The target is a bacterial DUF2188 domain-containing protein.

Target sequence: MGKNQHVVPHNGKWAVRGEGNERVTKITLTQKEAIEIAEEIARHQKSNTKIHGKDGKIRAGNCYSHTEPHKN

Starting antibody Fv, numbered sequentially along each chain: VH: EVQLVESGGGLVQPGGSLRLSCAASGFDMLYETMHWVRQAPGKGLEWVARIRTLSGRARYADSVKGRFTISADTSKNTAYLQMNSLRAEDTAVYYCARLDLYDEDDDKLNIYWGQGTLVTVSS VL: DIQMTQSPSSLSASVGDRVTITCRASQDISYGDYNGLAWYQQKPGKAPKLLIYWASRLQSGVPSRFSGSGSGTDFTLTISSLQPEDFATYYCQQFLSSRWTFGQGTKVEIK

This is the structural model for those sequences.
Amino acid sequence: MGKNQHVVPHNGKWAVRGEGNERVTKITLTQKEAIEIAEEIARHQKSNTKIHGKDGKIRAGNCYSHTEPHKN
Amino acid sequence: EVQLVESGGGLVQPGGSLRLSCAASGFDMLYETMHWVRQAPGKGLEWVARIRTLSGRARYADSVKGRFTISADTSKNTAYLQMNSLRAEDTAVYYCARLDLYDEDDDKLNIYWGQGTLVTVSS
Amino acid sequence: DIQMTQSPSSLSASVGDRVTITCRASQDISYGDYNGLAWYQQKPGKAPKLLIYWASRLQSGVPSRFSGSGSGTDFTLTISSLQPEDFATYYCQQFLSSRWTFGQGTKVEIK
Repeated sequence: MGKNQHVVPHNGKWAVRGEGNERVTKITLTQKEAIEIAEEIARHQKSNTKIHGKDGKIRAGNCYSHTEPHKN
Repeated sequence: EVQLVESGGGLVQPGGSLRLSCAASGFDMLYETMHWVRQAPGKGLEWVARIRTLSGRARYADSVKGRFTISADTSKNTAYLQMNSLRAEDTAVYYCARLDLYDEDDDKLNIYWGQGTLVTVSS
Repeated sequence: DIQMTQSPSSLSASVGDRVTITCRASQDISYGDYNGLAWYQQKPGKAPKLLIYWASRLQSGVPSRFSGSGSGTDFTLTISSLQPEDFATYYCQQFLSSRWTFGQGTKVEIK
């Protein structure tokens, strides 16, 4: 079971970070691209996505920790 | 130290097939989006395809959809472009490319290009 | 897709001239304070060379006579004093979307 994947604001851009990691996995310009990457990682490793707003609060997410991926 | 090296180009007849390779070094392709861009002789740059390497999710230009397939093998750090049903208008230099955003400071990025491989589709 | 239109398609200029090339996107290519626009120089037989990214940021190793400006949909590449080695074709590119699109190119010929 892989780590949940967070989409976070990052220096005026967006990033994908595994839960509990200090280093981001990938930086993207747009939130849309970060969400796509986070969902692909979460789907691959059967974990969840957690999408943060610019204020840092979690606003959305998808669950892939079960055998059938959760659709957006 | 980042390097992209294309190979597999050559002369092929209309209706034929070729597979291009893009071998990457200096970075791990796993979470990347890899691109193919082509340039016909004397013409401009035309985006062809991209792939999200982890999922295999791909997108294609309308001009190649249904004929070309982009893929990646992350264990070999290599992207591929399978080109089927080739036409004379597919004659071009084919480049692979990758956009990279650096985290260290000042919003630095680069867009890395290989040197290209020539595909000639001619009778 | 986002169409990129360059103007002019070609130009001739003398060494020392100021050269201006424009690029228009069919829709806004900004995100926050960033514009997803790059400029390339390409010489015959060579891969494109990145000159400018984020519309205005000069790539390392590129001479300071190159500059970029603009935002949203309208962008400009300027060569302040044209040099003989600047004979090349120049392309703009949007990278806001991962479905990249390029301008048709501007060929700069030096008299």

All structures and effects on binding here are computed predictions, and none has been tested in the laboratory.

We begin with VL Y31L and Y34F. VL Tyr31 lies against the target's Trp14, Leu29 and Thr30, hydrogen bonding to Trp14 and the Gln31 backbone. VL Tyr34 covers target Gly12, Lys13 and Leu29 and bonds to the Asn11 backbone. By the score, the variant is far inferior to the starting design, which remains our incumbent, the best so far. No reliable complex emerges, so we cannot inspect new contacts or divide the blame.

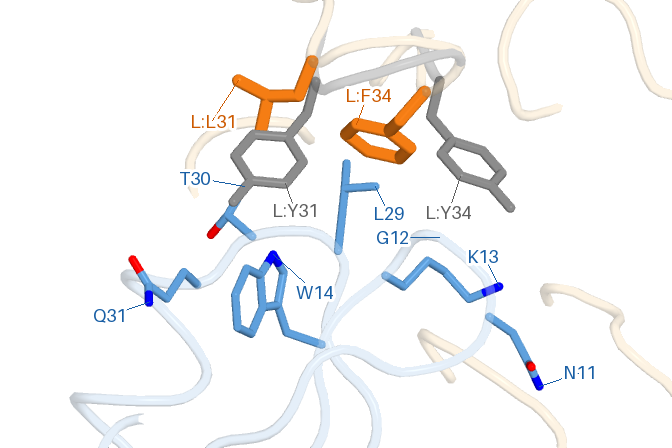
VL Y31L and Y34F are overlaid on the earlier pose near target Asn11, Trp14 and Leu29, with old side chains gray, new ones orange and target residues blue. Here and below, any dashes link polar atoms that lie close in one sampled model; the text counts only contacts that most of the models share.

Round two pairs VH D107N with VL N35Q. VH Asp107 forms a salt bridge with target Lys13, while VL Asn35 has no lasting contact. The pair is superior by the score and becomes the incumbent. Neither new residue holds the target steadily, so the bridge seems dispensable, but the contacts leave the gain unexplained.

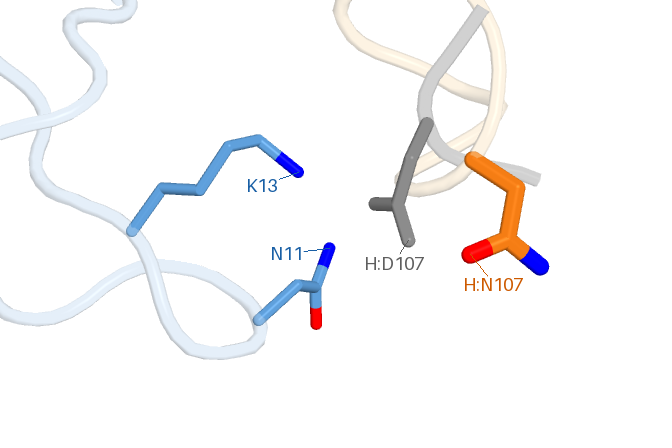
VH D107N is shown beside target Asn11 and Lys13.

Next comes VL G36A, at a CDR-L1 glycine with no steady partner on the target. The score rates it superior, and we carry it forward. The added methyl just grazes target Leu29. It may fill a small gap or make the loop less flexible.

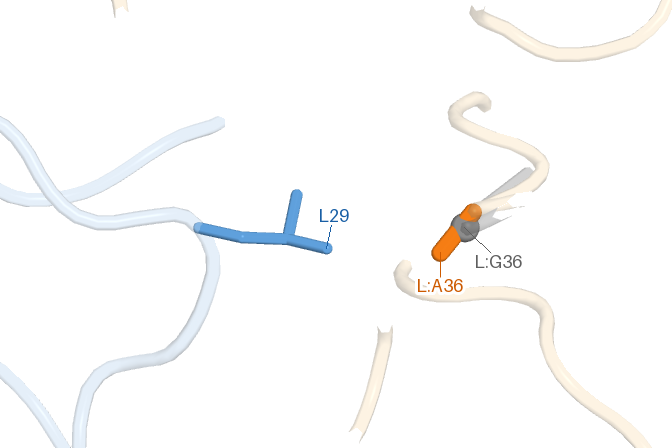
VL G36A appears with target Leu29.

Round four tries VH R52K. This CDR-H2 arginine rests along a target helix at Glu36, Ile37 and Glu40, forming salt bridges with both glutamates. Lysine proves far inferior and is dropped. It bridges only to target Glu36, and VH Ser55 also loses its hydrogen bond to target Glu40. Charge alone is apparently insufficient: arginine's broad guanidinium can probably span acids that lysine's single amine cannot.

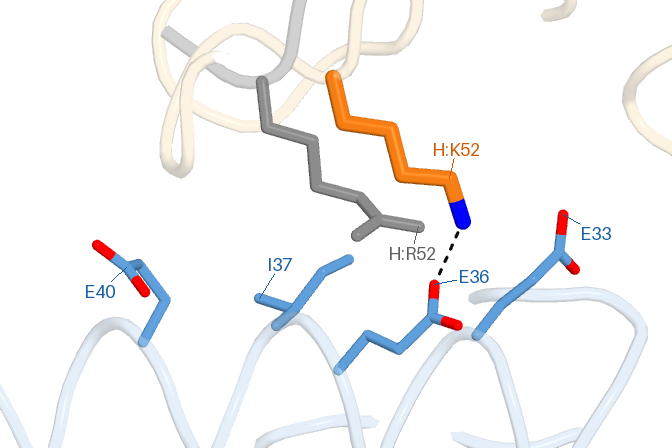
VH R52K faces target Glu36, Ile37 and Glu40.

Now consider VL A36V with VL S98V. The alanine brushes target Leu29, and the CDR-L3 serine has no stable contact. The result is far inferior by the score, so the incumbent stays. VL Val36 presses on target Leu29 and VL Val98 skims target Glu33, while VL Trp54 comes off target Lys13 and VH Asp103 off target Val24. Extra bulk may displace the neighbors, though either valine could be responsible.

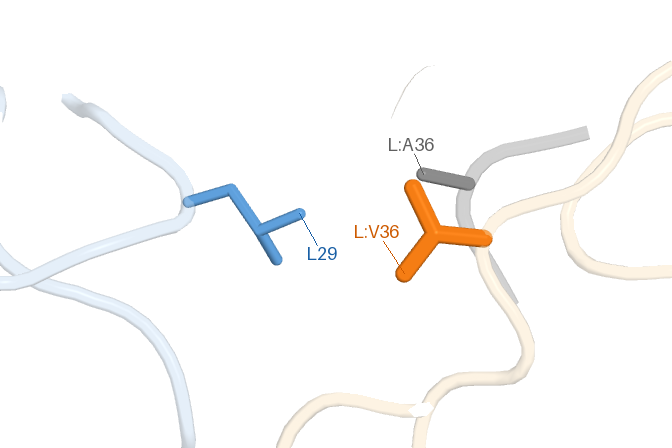
VL A36V is drawn next to target Leu29.

Round six combines VH D106N and VL Y31L. VH Asp106, in CDR-H3, touches target Asn11 and makes a backbone hydrogen bond with Lys13, while VL Tyr31 holds the patch around target Trp14. This variant scores as far inferior and is discarded, with no dependable placement on the target. Suspicion falls on the leucine, which it shares with round one.

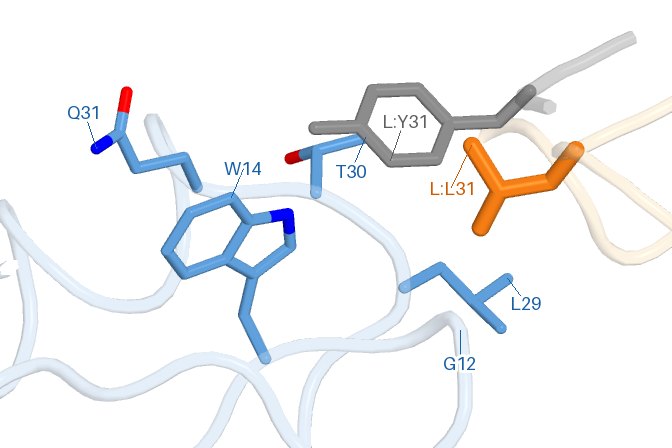
VL Y31L is shown among target Trp14, Leu29, Thr30 and Gln31.

In round seven, VH R52S replaces the arginine bridging target Glu36 and Glu40, and VH D106W replaces the aspartate beside target Asn11 and Lys13. The incumbent is far superior to this variant, whose binding geometry is uncertain. Losing the arginine is a plausible cause, given round four, but the bulky tryptophan may also contribute.

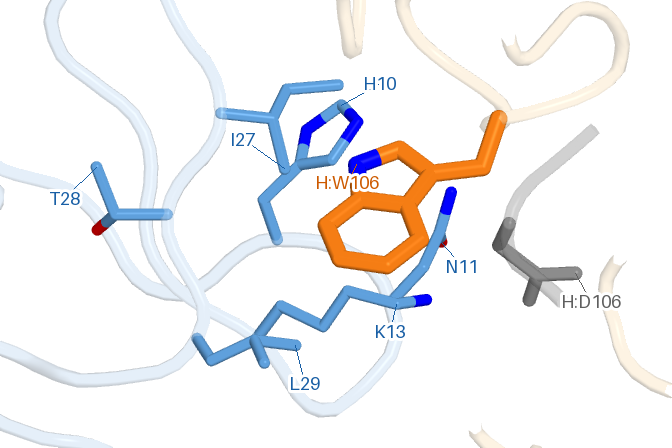
VH D106W appears near target His10, Asn11 and Lys13.

Round eight brings VL Y31Q and W54E. The tyrosine sits against target Trp14, Leu29 and Thr30, and the CDR-L2 tryptophan against target Lys13 and Leu29. By the score the pair is far inferior, and we leave it behind. The model finds no convincing arrangement, perhaps because polar side chains make poor replacements for the rings around target Leu29.

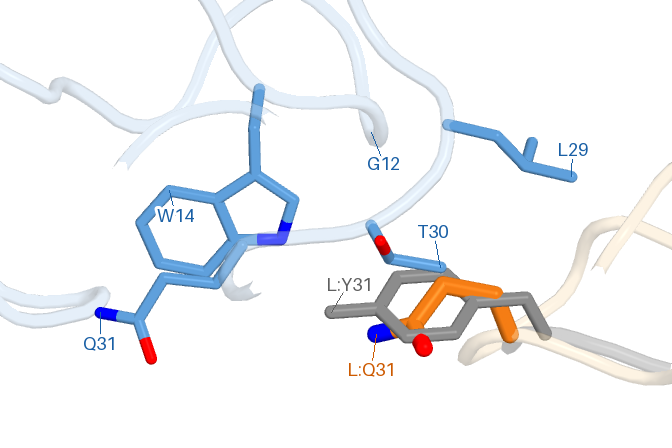
VL Y31Q is drawn with target Trp14, Leu29 and Thr30.

Round nine takes VH D106N with VL Y31A, again changing the aspartate by target Asn11 and Lys13 and the tyrosine on target Trp14. The score is about level, and the incumbent stands. VH Asn106 makes no steady contact, VL Ala31 touches target Leu29, and VL Phe95 takes over from VL Tyr34 on that leucine. Only VL position 31 differs from round six, so alanine is tolerated here where leucine is not. Perhaps a small residue lets its neighbors repack while a branched one obstructs them.

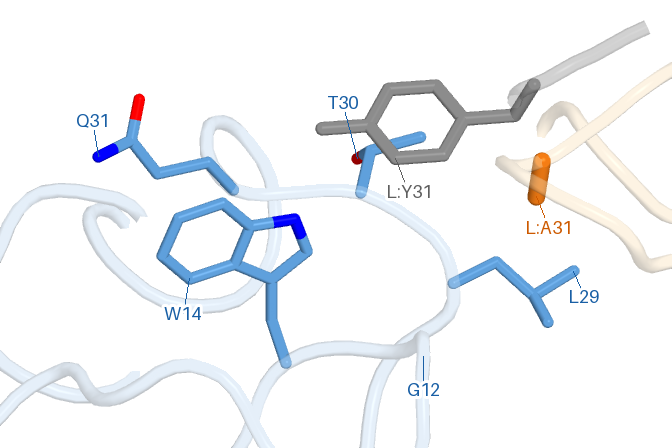
VL Y31A is shown with target Trp14, Leu29 and Thr30.

Round ten makes two CDR-H3 mutations, VH L101F and I111F. The leucine lies on a target strand at Ile27 and Thr28, and the isoleucine has no regular contact. Superior by the score, this becomes the new incumbent. VH Phe101 keeps those contacts and reaches target Lys13, while VH Phe111 stays unengaged. The broader ring at the interface may explain the gain, but the mutations are not tested separately.

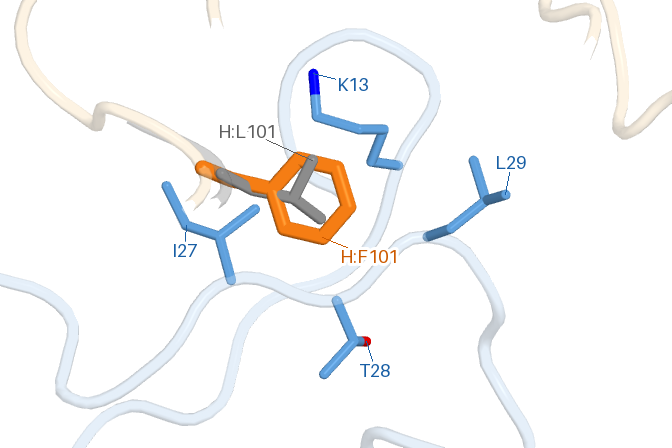
VH L101F sits beside target Lys13, Ile27, Thr28 and Leu29.

We turn to VH E32Y and L54Y. The glutamate pairs with target Lys26, and the leucine nestles against Ile41 and His44 on the target helix. The variant is far inferior by the score and is set aside. With no trustworthy complex, we can only suspect a lost salt bridge, crowding at the helix, or both.

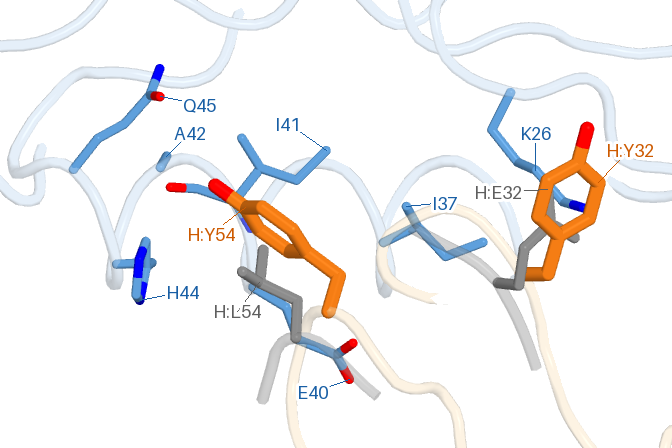
VH E32Y and L54Y are overlaid on the earlier pose near target Lys26, Ile41 and His44.

Round twelve joins VH T53P to VL Y34F. The threonine has no settled contact, while the tyrosine covers target Gly12, Lys13 and Leu29 and hydrogen bonds to Lys13 and the Asn11 backbone. The score hardly moves, so neither mutation is kept. VL Phe34 retains the packing without the bonds, suggesting that the ring matters more than its hydroxyl. Meanwhile, VH Glu104 replaces VH Asp103 against target His10 and Ile27.

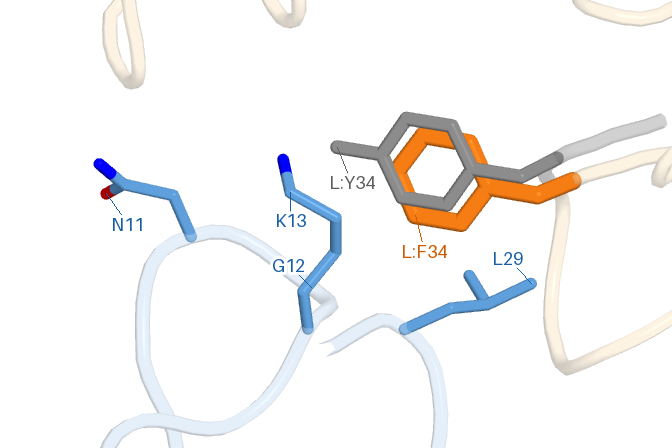
VL Y34F appears with target Asn11, Gly12, Lys13 and Leu29.

Round thirteen tests VH F101I and VL Y34G, replacing one ring on target Lys13, Ile27 and Thr28 and another over target Gly12, Lys13 and Leu29. The score puts it far inferior to the incumbent, which we keep. VH Ile101 trades target Thr28 for Leu29, VL Gly34 loses hold of the target, and VL Tyr31 slips from target Trp14 and Thr30. Removing both rings likely unsettles the whole aromatic cluster.

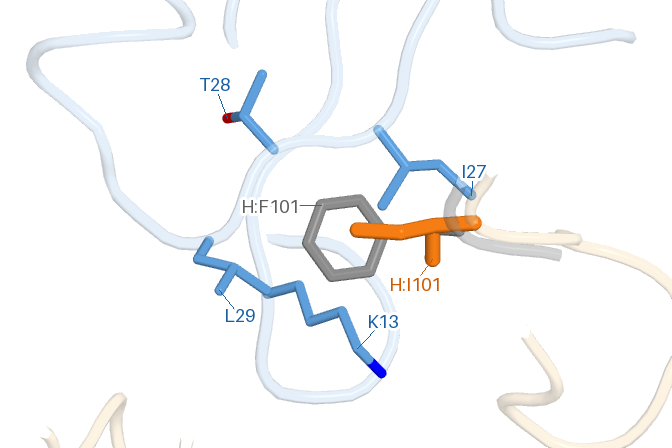
VH F101I is shown against target Lys13, Ile27, Thr28 and Leu29.

In round fourteen, VH L30I accompanies VL Y34F. The CDR-H1 leucine has no consistent contact, and the tyrosine still engages target Asn11, Gly12, Lys13 and Leu29. We get roughly a tie, and the incumbent is unchanged. VH Ile30 adds no contact, and VL Phe34 again preserves the ring's packing, which probably explains the even result.

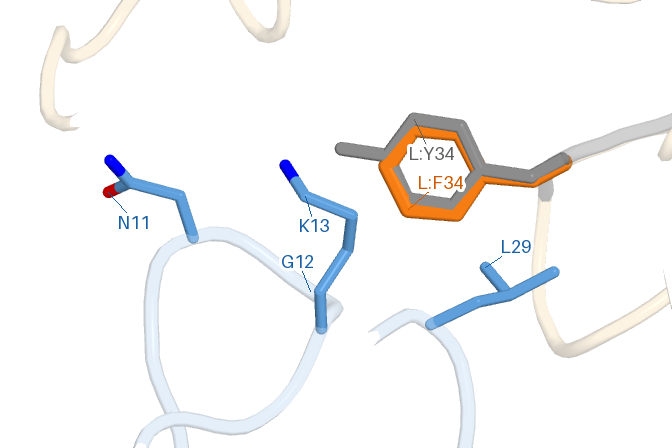
VL Y34F is drawn beside target Asn11, Gly12, Lys13 and Leu29.

Round fifteen couples VH D100E with VL Y34F. The CDR-H3 aspartate lacks a steady target partner, and the tyrosine has the contacts just described. This combination is superior by the score and takes over as incumbent. VL Phe34 packs as before and VH Glu100 remains unengaged, but VH Glu104 gains a backbone hydrogen bond with target Asn11. Since VL Y34F only ties in rounds twelve and fourteen, the longer acid may help indirectly by adjusting its loop.

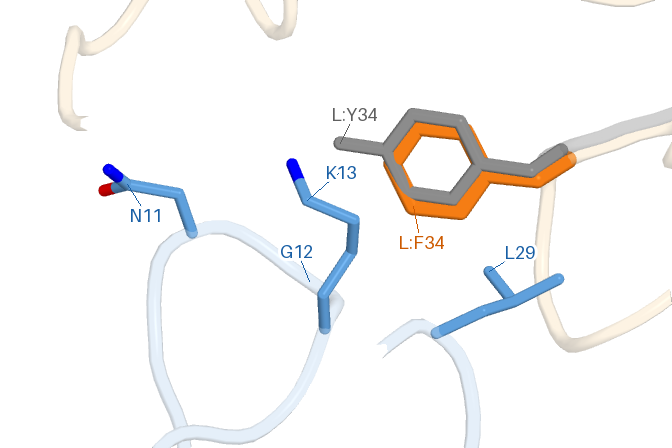
VL Y34F is seen with target Asn11, Gly12, Lys13 and Leu29.

Round sixteen introduces VH R57Y and VL S98Y. The arginine only grazes target Glu40, and the serine has no firm contact. The pair is inferior by the score and is not adopted. Neither tyrosine adds contact. VH Arg50 and VH Arg52 gain salt bridges to target Glu33, but VH Arg98 comes close to target Lys26, where repulsion may contribute to the loss.

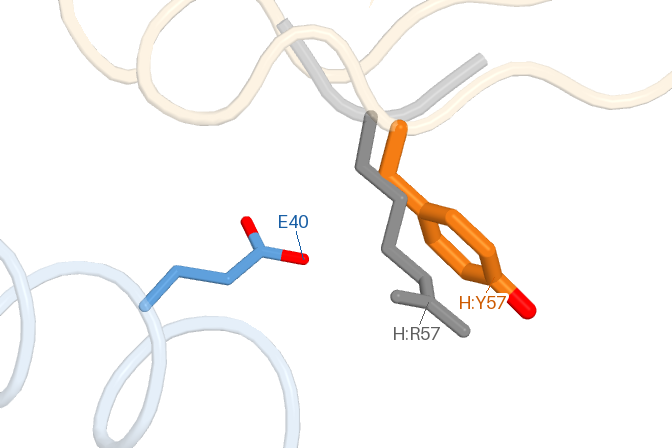
VH R57Y is shown near target Glu40.

The overall best is the design from round fifteen, carrying VH D100E, L101F, D107N and I111F with VL Y34F, N35Q and G36A. It is far superior to the start by the score, and its interface is predicted with confidence.

Final sequence: VH: EVQLVESGGGLVQPGGSLRLSCAASGFDMLYETMHWVRQAPGKGLEWVARIRTLSGRARYADSVKGRFTISADTSKNTAYLQMNSLRAEDTAVYYCARLEFYDEDDNKLNFYWGQGTLVTVSS VL: DIQMTQSPSSLSASVGDRVTITCRASQDISYGDFQALAWYQQKPGKAPKLLIYWASRLQSGVPSRFSGSGSGTDFTLTISSLQPEDFATYYCQQFLSSRWTFGQGTKVEIK

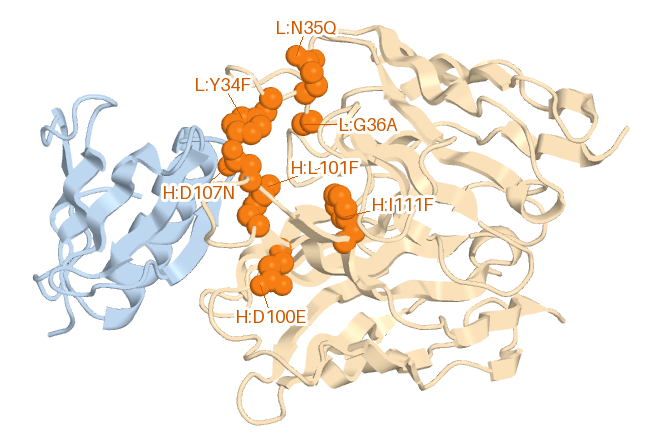
The whole final complex shows the target in pale blue, the binder in pale orange and the side chains that differ from the start as orange spheres.

So what does this target want? Around its Lys13 and Leu29, the predictions favor aromatic rings: VH Phe101, VL Trp54 and VL Phe34, which can do without a hydroxyl. VL Tyr31 extends this cluster to target Trp14, although alanine is tolerated there in one pairing. Nearby, they favor a small alanine at VL 36 and accept a neutral VH Asn107, which hydrogen bonds to target Lys13 in the final model.

Along the target helix, they favor VH Arg52 spanning target Glu36 and Glu40. The best model also keeps the small, polar VH Ser55 on target Glu40, hydrophobic packing from VH Leu54 and VH Tyr31 on target Ile41, and the acidic VH Glu32 opposite target Lys26.

The predictions argue against lysine at VH 52 and leucine at VL 31. On the less direct evidence of paired mutations, they also discourage stripping rings from the cluster, enlarging VL 36 or VH 54, and giving up the acid at VH 32.